The target is a tetratricopeptide repeat protein from Lentisphaerota, or possibly one domain of it: MTAEERQFLLTAAWLFVRHGQPHRARALVEALTEVDPRDGVSAAALAELMLADGEGFEALKVLRSADFPPELARAEAVLETRALAMTGRSAESTKRWKRFLESRKGRDRSWISQ

The starting binder is an antibody Fv with a heavy chain (HC) and a light chain (LC): VH: EVKLLESGPGLVQPSQTLSLTCTVSGFSFTSYIVSWVRQPPGKGLEWIAAITSIGIKLYNSALKSRLSINRDTSKSQVFLKMNSLQTEDTAIYFCTRSKLYRSFEYWGPGTMVTVSS VL: DIQMTQSPPSLSASLGDKVTITCQASQDIDFLLAWYQQKPGKAPRQLIRYASQLELGTPSRFSGSGSGRDFSFSISNVASEDIASYYCLQSDTGWTFGAGTKLEIK

In silico complex, binder last:
């Protein structure tokens, strides 16, 4: 699958959600994740749809299988925190969110001291 | 209320084609995967085929050459065909549902298929 | 395809015993494993999902554990109503059942 084909299918999935057809969006994003489980954009999209359906364990599987570039770090943290909370792992959820906040403080201090 | 109900011919002869129907209610085909699982008498459970919410067809690799799964969403029915039946295809055939990464929570009661001369 | 190796194929226990059944996956399946109970002539009943999460209505004497490739299912304080066959199911990559374990009471 080419990068252009992937982007087209992600756009189609977004349009399905916007037009009240999240089940069709889910099927497209599931296919994209099957082809490349490490793609962070597809994984984040699928995890979001899974969380909307109460599928916290499945969302955790998807998130843990993917690589998230720095521009998706907040999306990853939010989705994982929600999935952990949804599955009764509240302490892990809190720790995950604190870890994200600490990584952000380190970057803020780096920017400031430079 | 989620329900699945299998129906089939009961007794069939070797080399014939098996046709099974699963009639579902209480959920939408647009949100779930429907699967067929079989169990030979005294033996274990075997997943054999599924059809996804958008009509993608999945088959057990050992049986794929003999299987065809289809659905009619307007009738809430899923169909399974199996060609070239042999006596070892004698089993209870169950219809069940799931989603990606999910196990099977809801099952039909099963329909017995006996392949005998 | 993922293969599931379930052990033992049969168990004989006295009332009140603790019994343990294992499943091993041919590759890492994270926590995507379920346990089923099946009584003769009935459809399987899901007891545990996600390796360790009891379904609503599953008695607390049932438990599951494990992740990755190695999983265990235990019944503490075995009762006569526990006479059944038990199966694991992986749902990580398609669906594969273990071969099953038949539990009998001495």
């Amino acid at each position: 699958m080419t990068a252009e084909e992937r982007q087209f299918l992600l756009t189609a999935a977004w349009l399905f959600v916007r037009h009240g057809q999240p089940h069709r969006a889910r099927a497209l994003v599931e296919a994209l994740t099957e082809v490349d489980p490490r793609d962070g954009v597809s994984a984040a999209a699928l995890a979001e749809l899974m969380l909307a359906d109460g599928e916290g364990f499945e969302a955790l599987k998807v998130l843990r299988s993917a690589d998230f570039p720095p521009e998706l770090a907040r999306a990853e943290a939010v989705l994982e925190t929600r999935a952990l909370a949804m599955t009764g792992r509240s302490a892990e959820s809190t720790k995950r969110w604190k870890r994200f906040l600490e990584s952000r403080k380190g970057r803020d201090r780096s920017w400031i001291s430079q | 209320e989620v329900k699945l109900l299998e129906s089939g011919p009961g007794l069939v002869q070797p080399s014939q084609t098996l046709s099974l129907t699963c009639t579902v209610s209480g959920f939408s085909f647009t949100s779930y995967i429907v699967s067929w699982v079989r169990q030979p008498p005294g033996k274990g459970l075997e997943w054999i085929a599924a059809i996804t919410s958008i009509g993608i067809k999945l088959y057990n690799s050992a049986l794929k050459s003999r299987l065809s799964i289809n659905r009619d969403t307007s009738k809430s029915q899923v169909f399974l065909k199996m060609n070239s039946l042999q006596t070892e295809d004698t089993a209870i055939y169950f219809c069940t549902r799931s989603k990606l990464y999910r196990s099977f929570e809801y099952w039909g009661p099963g329909t017995m298929v006996t392949v005998s001369s | 395809d993922i293969q599931m190796t379930q052990s033992p194929p049969s168990l004989s226990a006295s009332l009140g015993d603790k019994v343990t059944i294992t499943c091993q996956a041919s590759q890492d399946i994270d926590f995507l494993l379920a346990w089923y109970q099946q009584k003769p002539g009935k459809a399987p009943r899901q007891l545990i999902r996600y390796a360790s999460q009891l379904e609503l209505g599953t008695p607390s004497r049932f438990s599951g554990s494990g992740s990755g490739r190695d999983f265990s299912f235990s019944i503490s304080n075995v009762a006569s109503e526990d006479i059944a066959s038990y199966y694991c199911l992986q749902s990580d990559t398609g669906w594969t059942f273990g071969a099953g374990t038949k539990l009998e009471i001495k």

Residues are numbered sequentially along each chain, without an antibody numbering scheme. Binder residues carry HC or LC, and all others belong to the target. Nothing here is measured in a lab: every structure and outcome is computed.

The site is mostly helical. One stretch includes R26 and E30. Another sets the hydrophobic F57 and V62 beside the charged E58 and K61, with E55 in a nearby loop. The third HC loop, carrying HC K99, HC L100, HC Y101 and HC R102, reaches both stretches, while the LC gathers around F57, E58 and K61. Each mutant is built on and compared with the best design so far, called the incumbent.

The first mutant changes Y to L at position 101 of the HC, and the result is a large predicted loss. The tyrosine lies against K61 and V62, whereas the leucine mutant cannot be placed reliably on the target. Leucine is hydrophobic but lacks the ring, reach and hydroxyl, so hydrophobicity alone appears insufficient here.

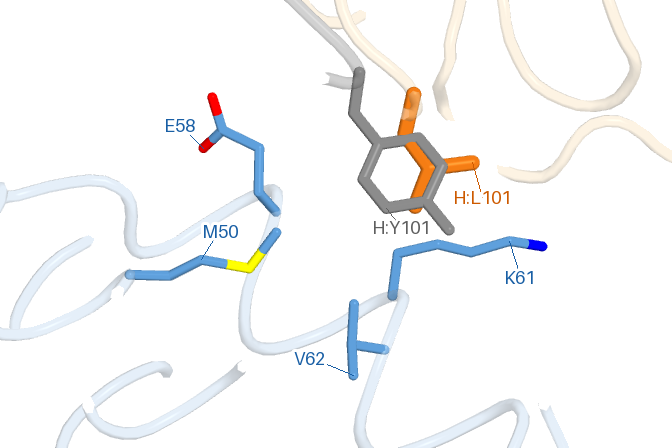
HC Y to L at position 101 beside M50, E58, K61 and V62, with the old side chain gray, the new one orange and target residues blue. Here and below, any dashes link polar atoms that lie close in one sampled model; the text follows the consensus of the predictions, so the two can differ.

Next, L to I at HC position 100 and D to N at LC position 92 come out behind in the prediction. HC L100 rests on E30, and LC D92 forms a salt bridge with K61. Isoleucine branches closer to the backbone and asparagine removes the charge. Either could matter, and the mutant's placement is too uncertain to say.

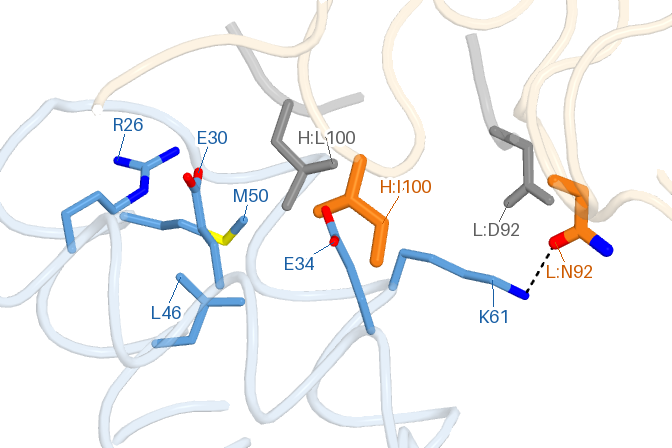
HC L to I at position 100 and LC D to N at position 92, with E30, E34 and K61 among the residues drawn.

Two LC substitutions, L to T at position 32 and Y to I at position 50, leave the prediction about level. The threonine still touches K61. The isoleucine keeps F57 but gives up the tyrosine's packing and hydrogen bond with E58. The binder also shifts: HC S53 gains hydrogen bonds to E34, HC K99 trades E55 for E30, and HC I54 leaves A27. These changes may offset one another. The starting design remains the incumbent.

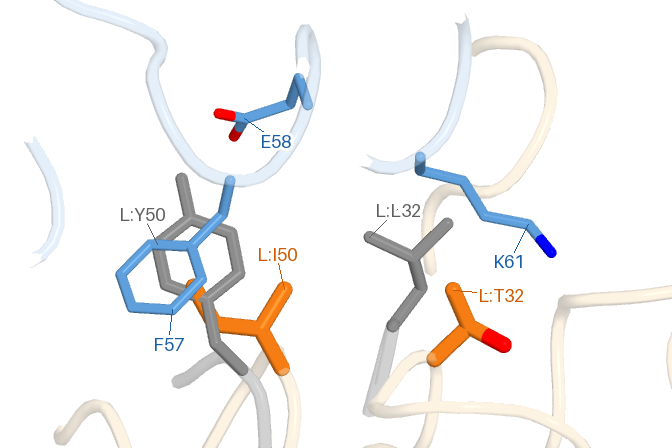
LC L to T at position 32 and Y to I at position 50, with F57, E58 and K61.

With E to M at position 55 and S to D at position 91, both in the LC, the modelled interaction gets much stronger. LC position 55 has no lasting target contact before or after, while the new LC D91 hydrogen-bonds to K61 through its backbone. The binder moves so that HC S53 and HC I54 meet E34, and HC I54 leaves A27. HC K99 parts from E55 and the like-charged R26 to pair with E30. Better charge matching plausibly helps, though neither substitution can be credited alone. This mutant becomes the incumbent.

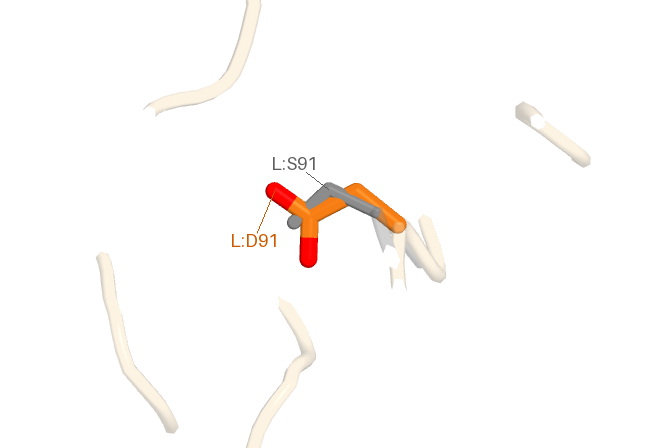
LC S to D at position 91, with the old binder laid onto the new pose and no target residue close enough to draw.

Changing F to R at position 31 and Y to R at position 50 of the LC brings a large predicted loss. LC F31 covers F57 and L60, and LC Y50 covers F57 and E58. The mutant has no dependable placement. Arginines probably suit this hydrophobic patch poorly, especially with the positive K61 nearby.

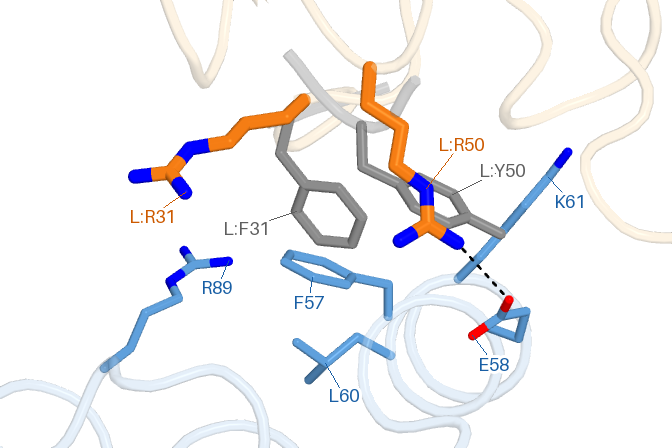
LC F to R at position 31 and Y to R at position 50, with F57, E58, L60, K61 and R89.

The pairing of R to K at HC position 102 with F to W at LC position 31 falls far behind in the prediction. HC R102 forms salt bridges with E55 and E58, and the mutant's position on the target is unresolved. Lysine keeps the charge but offers fewer hydrogen-bond donors, while tryptophan needs more room against F57 and L60. This mutant alone cannot separate the two effects.

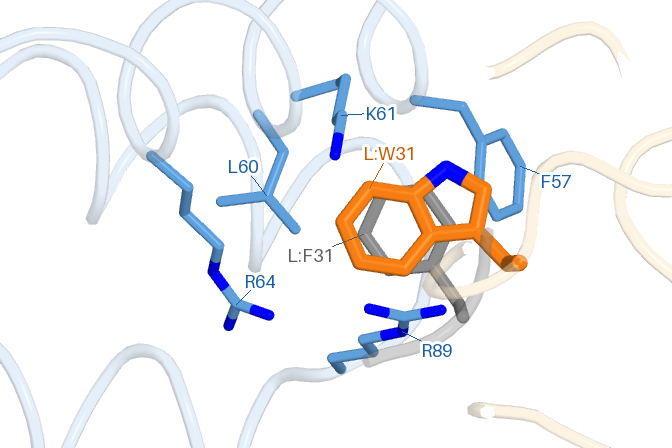
LC F to W at position 31, with F57, L60, K61, R64 and R89.

A single substitution, I to V at position 54 of the HC, gives a predicted gain. Both side chains sit against A31, E34 and V35, so the contacts do not explain the difference. Valine, one carbon smaller, may simply fit this helix face more easily. It is carried forward in the new incumbent.

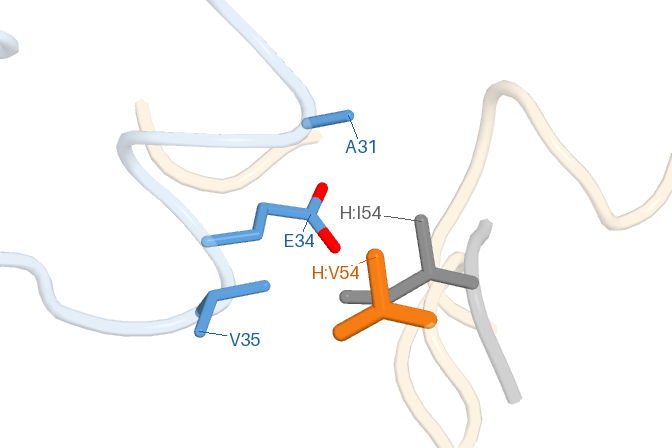
HC I to V at position 54, with A31, E34 and V35.

When V to P at HC position 54 is combined with D to T at LC position 28, the modelled interaction weakens. Proline keeps E34 and V35 but loses A31, and HC R102 loses its salt bridge to E55. LC position 28 keeps its backbone hydrogen bond to R64. Proline's constrained backbone may distort the loop, though removing an acid near R64 could also contribute.

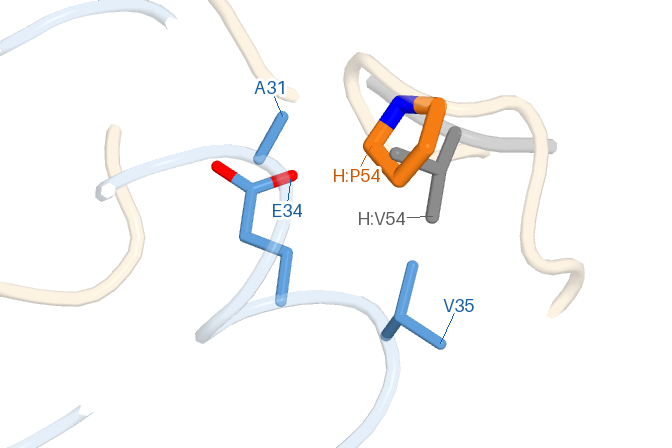
HC V to P at position 54, with A31, E34 and V35.

In the LC, F to Y at position 31 and Y to H at position 50 produce a large predicted loss. The original rings share F57, and no trustworthy arrangement emerges for their replacements. Both new residues are aromatic, which suggests that size or polarity also matters at one or both positions.

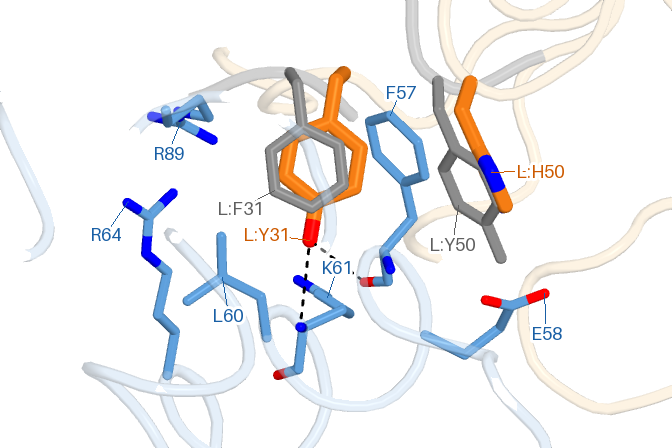
LC F to Y at position 31 and Y to H at position 50, with F57, E58 and L60 among the residues drawn.

Y to R at HC position 101, together with F to L at LC position 31, comes out far behind in the prediction. In the incumbent, HC Y101 hydrogen-bonds to R26 and E30 and lies against E30, M50, E58 and K61. Arginine would bring positive charge between R26 and K61, while leucine removes the ring from F57 and L60. Both are plausible costs, but the mutant cannot be positioned with confidence.

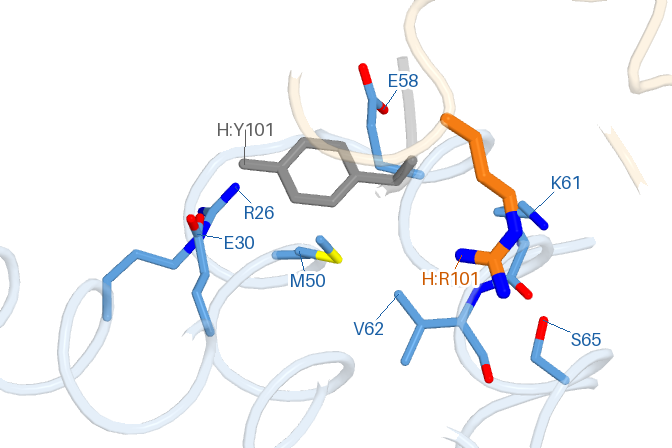
HC Y to R at position 101, laid onto the earlier design's pose, with R26, E30, M50 and K61 among the residues drawn.

On its own, F to V at position 31 of the LC makes the modelled interaction much weaker. Valine touches F57 but no longer reaches L60. HC V54 loses V35 and LC D92 loses its backbone hydrogen bond to K61, although HC Y101 picks up V62. This isolates LC position 31 as important, probably because phenylalanine spans F57 and L60 without adding polarity or excess bulk.

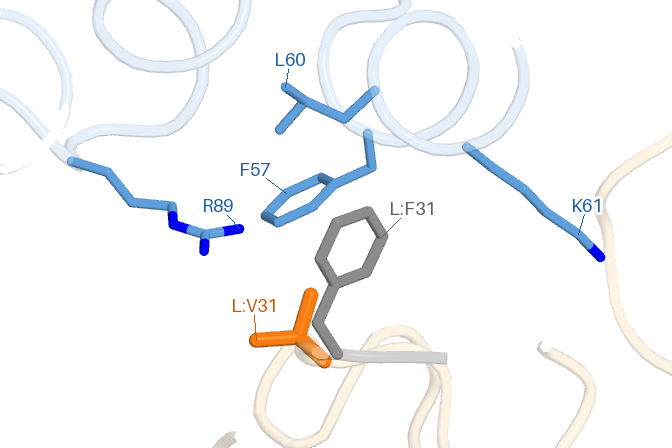
LC F to V at position 31, with F57, L60, K61 and R89.

Substituting S to R at HC position 53 and D to Q at LC position 30 yields a predicted loss. The arginine reaches A31 and hydrogen-bonds to the backbone of A27, but the serine's side-chain bond to E34 goes, and HC V54 loses E34 and V35. The glutamine stays against R64 without the aspartate's salt bridge to R89, which LC F31 now touches. The new contacts apparently do not repay those given up.

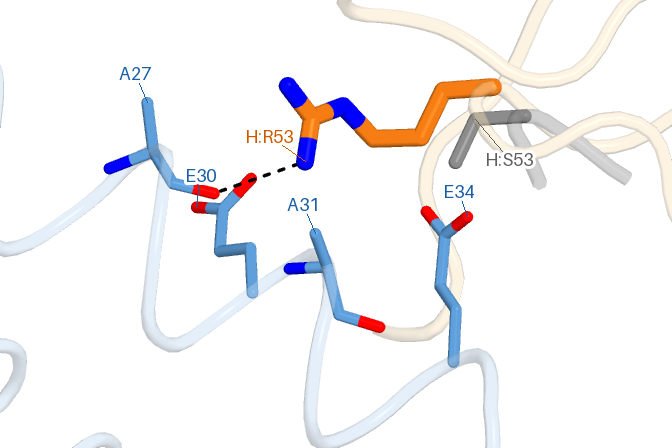
HC S to R at position 53, with A27, E30, A31 and E34.

For L to R at HC position 100 plus D to N at LC position 30, the predicted loss is large. The arginine keeps the leucine's contact with E34 and adds P37 and a backbone hydrogen bond to K61, while LC R49 pairs with E58. However, the salt bridge to R89 disappears again, as does the backbone bond from LC D92 to K61. Both mutants that neutralize LC D30 fall behind, hinting that its charge matters, though each carries another substitution.

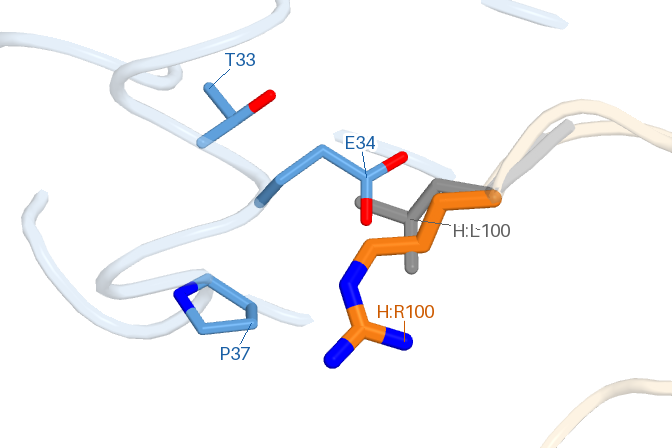
HC L to R at position 100, with T33, E34 and P37.

The mutant with F to L at HC position 29 and D to E at LC position 91 comes out ahead in the prediction. HC position 29 has no persistent target contact in either form, and LC E91 only grazes K61, where the aspartate made a backbone hydrogen bond. The contacts do not account for the gain, which may come indirectly from loop shape. Both substitutions pass into the new incumbent.

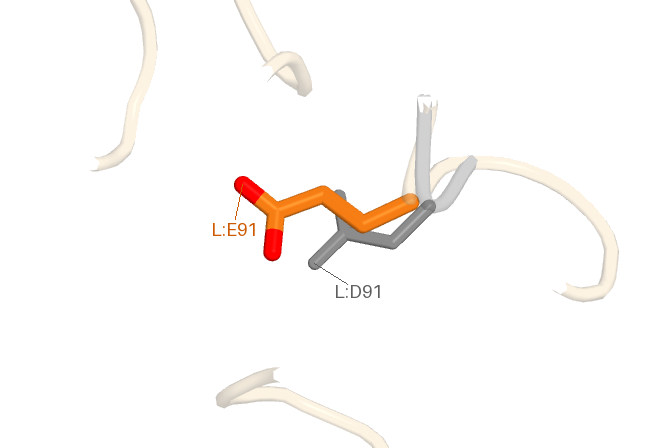
LC D to E at position 91, with no target residue close enough to draw.

After Y to M at position 50 and Q to L at position 53 of the LC, the modelled interaction is much weaker. Methionine still meets F57 and E58, and leucine still meets F57. HC R102 stops packing against E58, while LC E91 gains a backbone bond to K61. Such modest changes hardly explain so large a drop, and touching the same residues need not mean fitting them equally well.

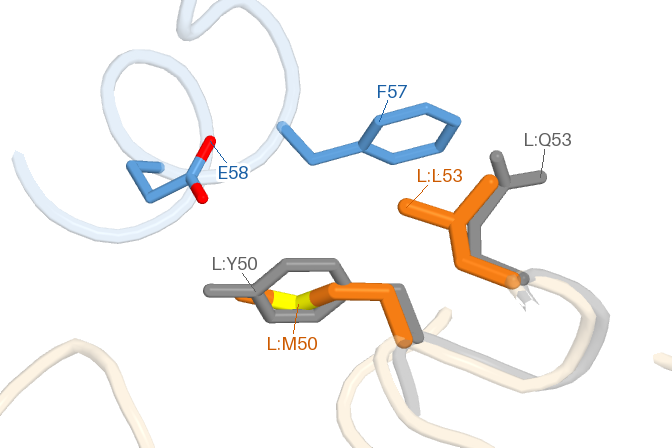
LC Y to M at position 50 and Q to L at position 53, with F57 and E58.

Y to F at position 101 of the HC removes just a hydroxyl and gives a predicted loss. The ring stays against E30, M50 and E58, but the hydrogen bonds to R26 and E30 vanish, along with the contacts to K61 and V62. HC R102 also loses its packing against E58. The hydroxyl seems to anchor the ring, and the larger loss with leucine in the starting design suggests that the ring contributes too.

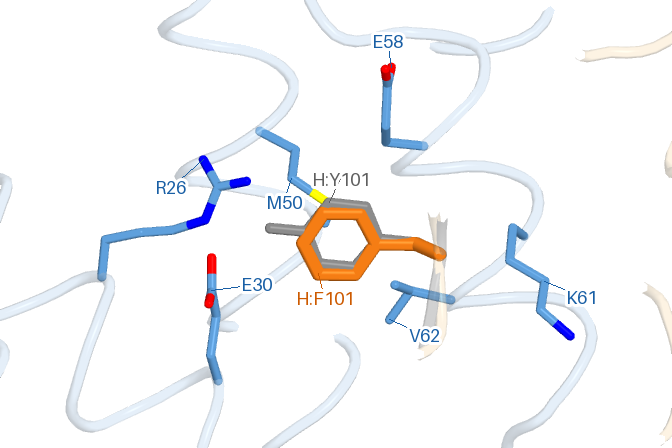
HC Y to F at position 101, with R26, E30, M50, E58, K61 and V62.

Changing D to W at position 30 and Y to K at position 50 of the LC puts the mutant far behind in the prediction, with no reliable placement. Tryptophan cannot supply the aspartate's salt bridge to R89, and lysine replaces the ring against F57 and E58 with a flexible, charged chain. Either could be responsible.

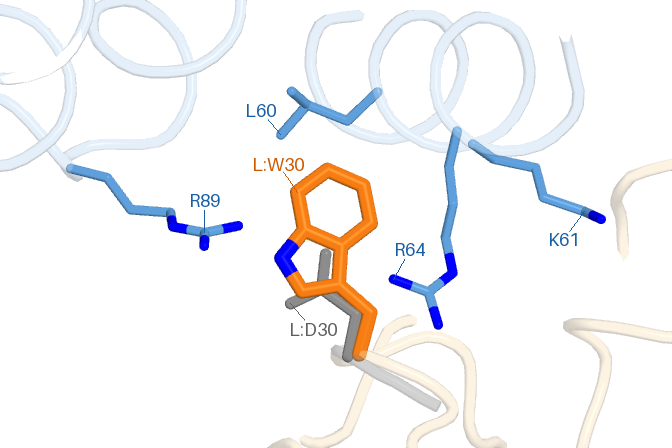
LC D to W at position 30, laid onto the earlier design's pose, with L60, K61, R64 and R89.

Made alone, R to K at position 102 of the HC leaves the modelled interaction essentially unchanged. Lysine stays against E58 but loses the salt bridges to E55 and E58, while LC Y50 gains a hydrogen bond to E58, perhaps compensating. This points to the tryptophan at LC position 31 as the likelier problem in the earlier pairing, although that mutant had a different background. The incumbent keeps its arginine.

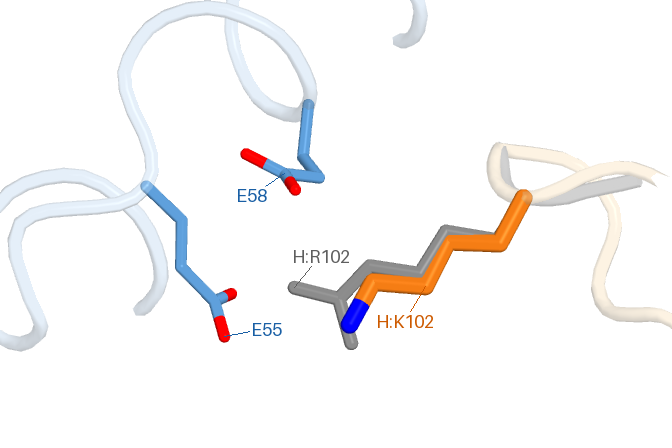
HC R to K at position 102, with E55 and E58.

The best design overall carries F to L at position 29 and I to V at position 54 in the HC, with E to M at position 55 and S to E, by way of D, at position 91 in the LC. It comes out far ahead of the start in the prediction, and its interface is confidently modelled.

Its sequence is: VH: EVKLLESGPGLVQPSQTLSLTCTVSGFSLTSYIVSWVRQPPGKGLEWIAAITSVGIKLYNSALKSRLSINRDTSKSQVFLKMNSLQTEDTAIYFCTRSKLYRSFEYWGPGTMVTVSS VL: DIQMTQSPPSLSASLGDKVTITCQASQDIDFLLAWYQQKPGKAPRQLIRYASQLMLGTPSRFSGSGSGRDFSFSISNVASEDIASYYCLQEDTGWTFGAGTKLEIK

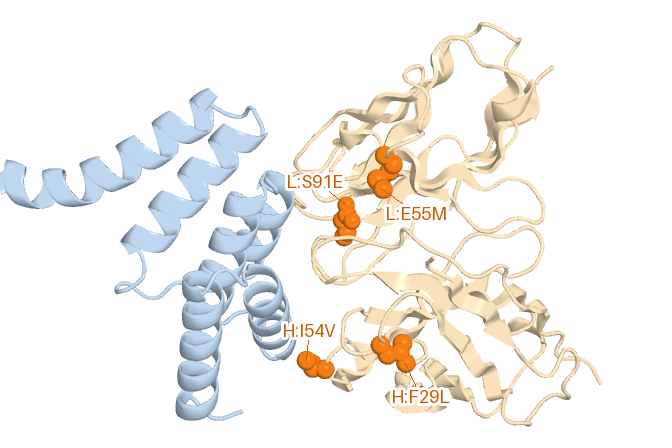
The whole final complex, with the target pale blue, the binder pale orange and side chains that differ from the start as orange spheres.

Against this target, the predictions most clearly favor two aromatic anchors. One is tyrosine at HC position 101, with its ring among M50, E58, K61 and V62 and hydrogen bonds to R26 and E30. The other is phenylalanine at LC position 31, across F57 and L60. LC Y50 and LC Q53 complete the cover of F57, although the evidence for them comes only from paired substitutions.

Around these anchors, the predictions favor matching charges: HC K99 at E30, arginine or lysine at HC position 102 by E58, and aspartates at LC positions 30 and 92 facing R89 and R64. They also favor compact residues against the helix bearing A31 and E34, with serine, valine and leucine at HC positions 53, 54 and 100. The retained LC M55, LC E91 and HC L29 make little direct contact and may act indirectly. The changes to avoid, on these predictions, are replacing either anchor and, less certainly, neutralizing the LC aspartates, putting positive charge against F57, or introducing arginine or proline beside E34.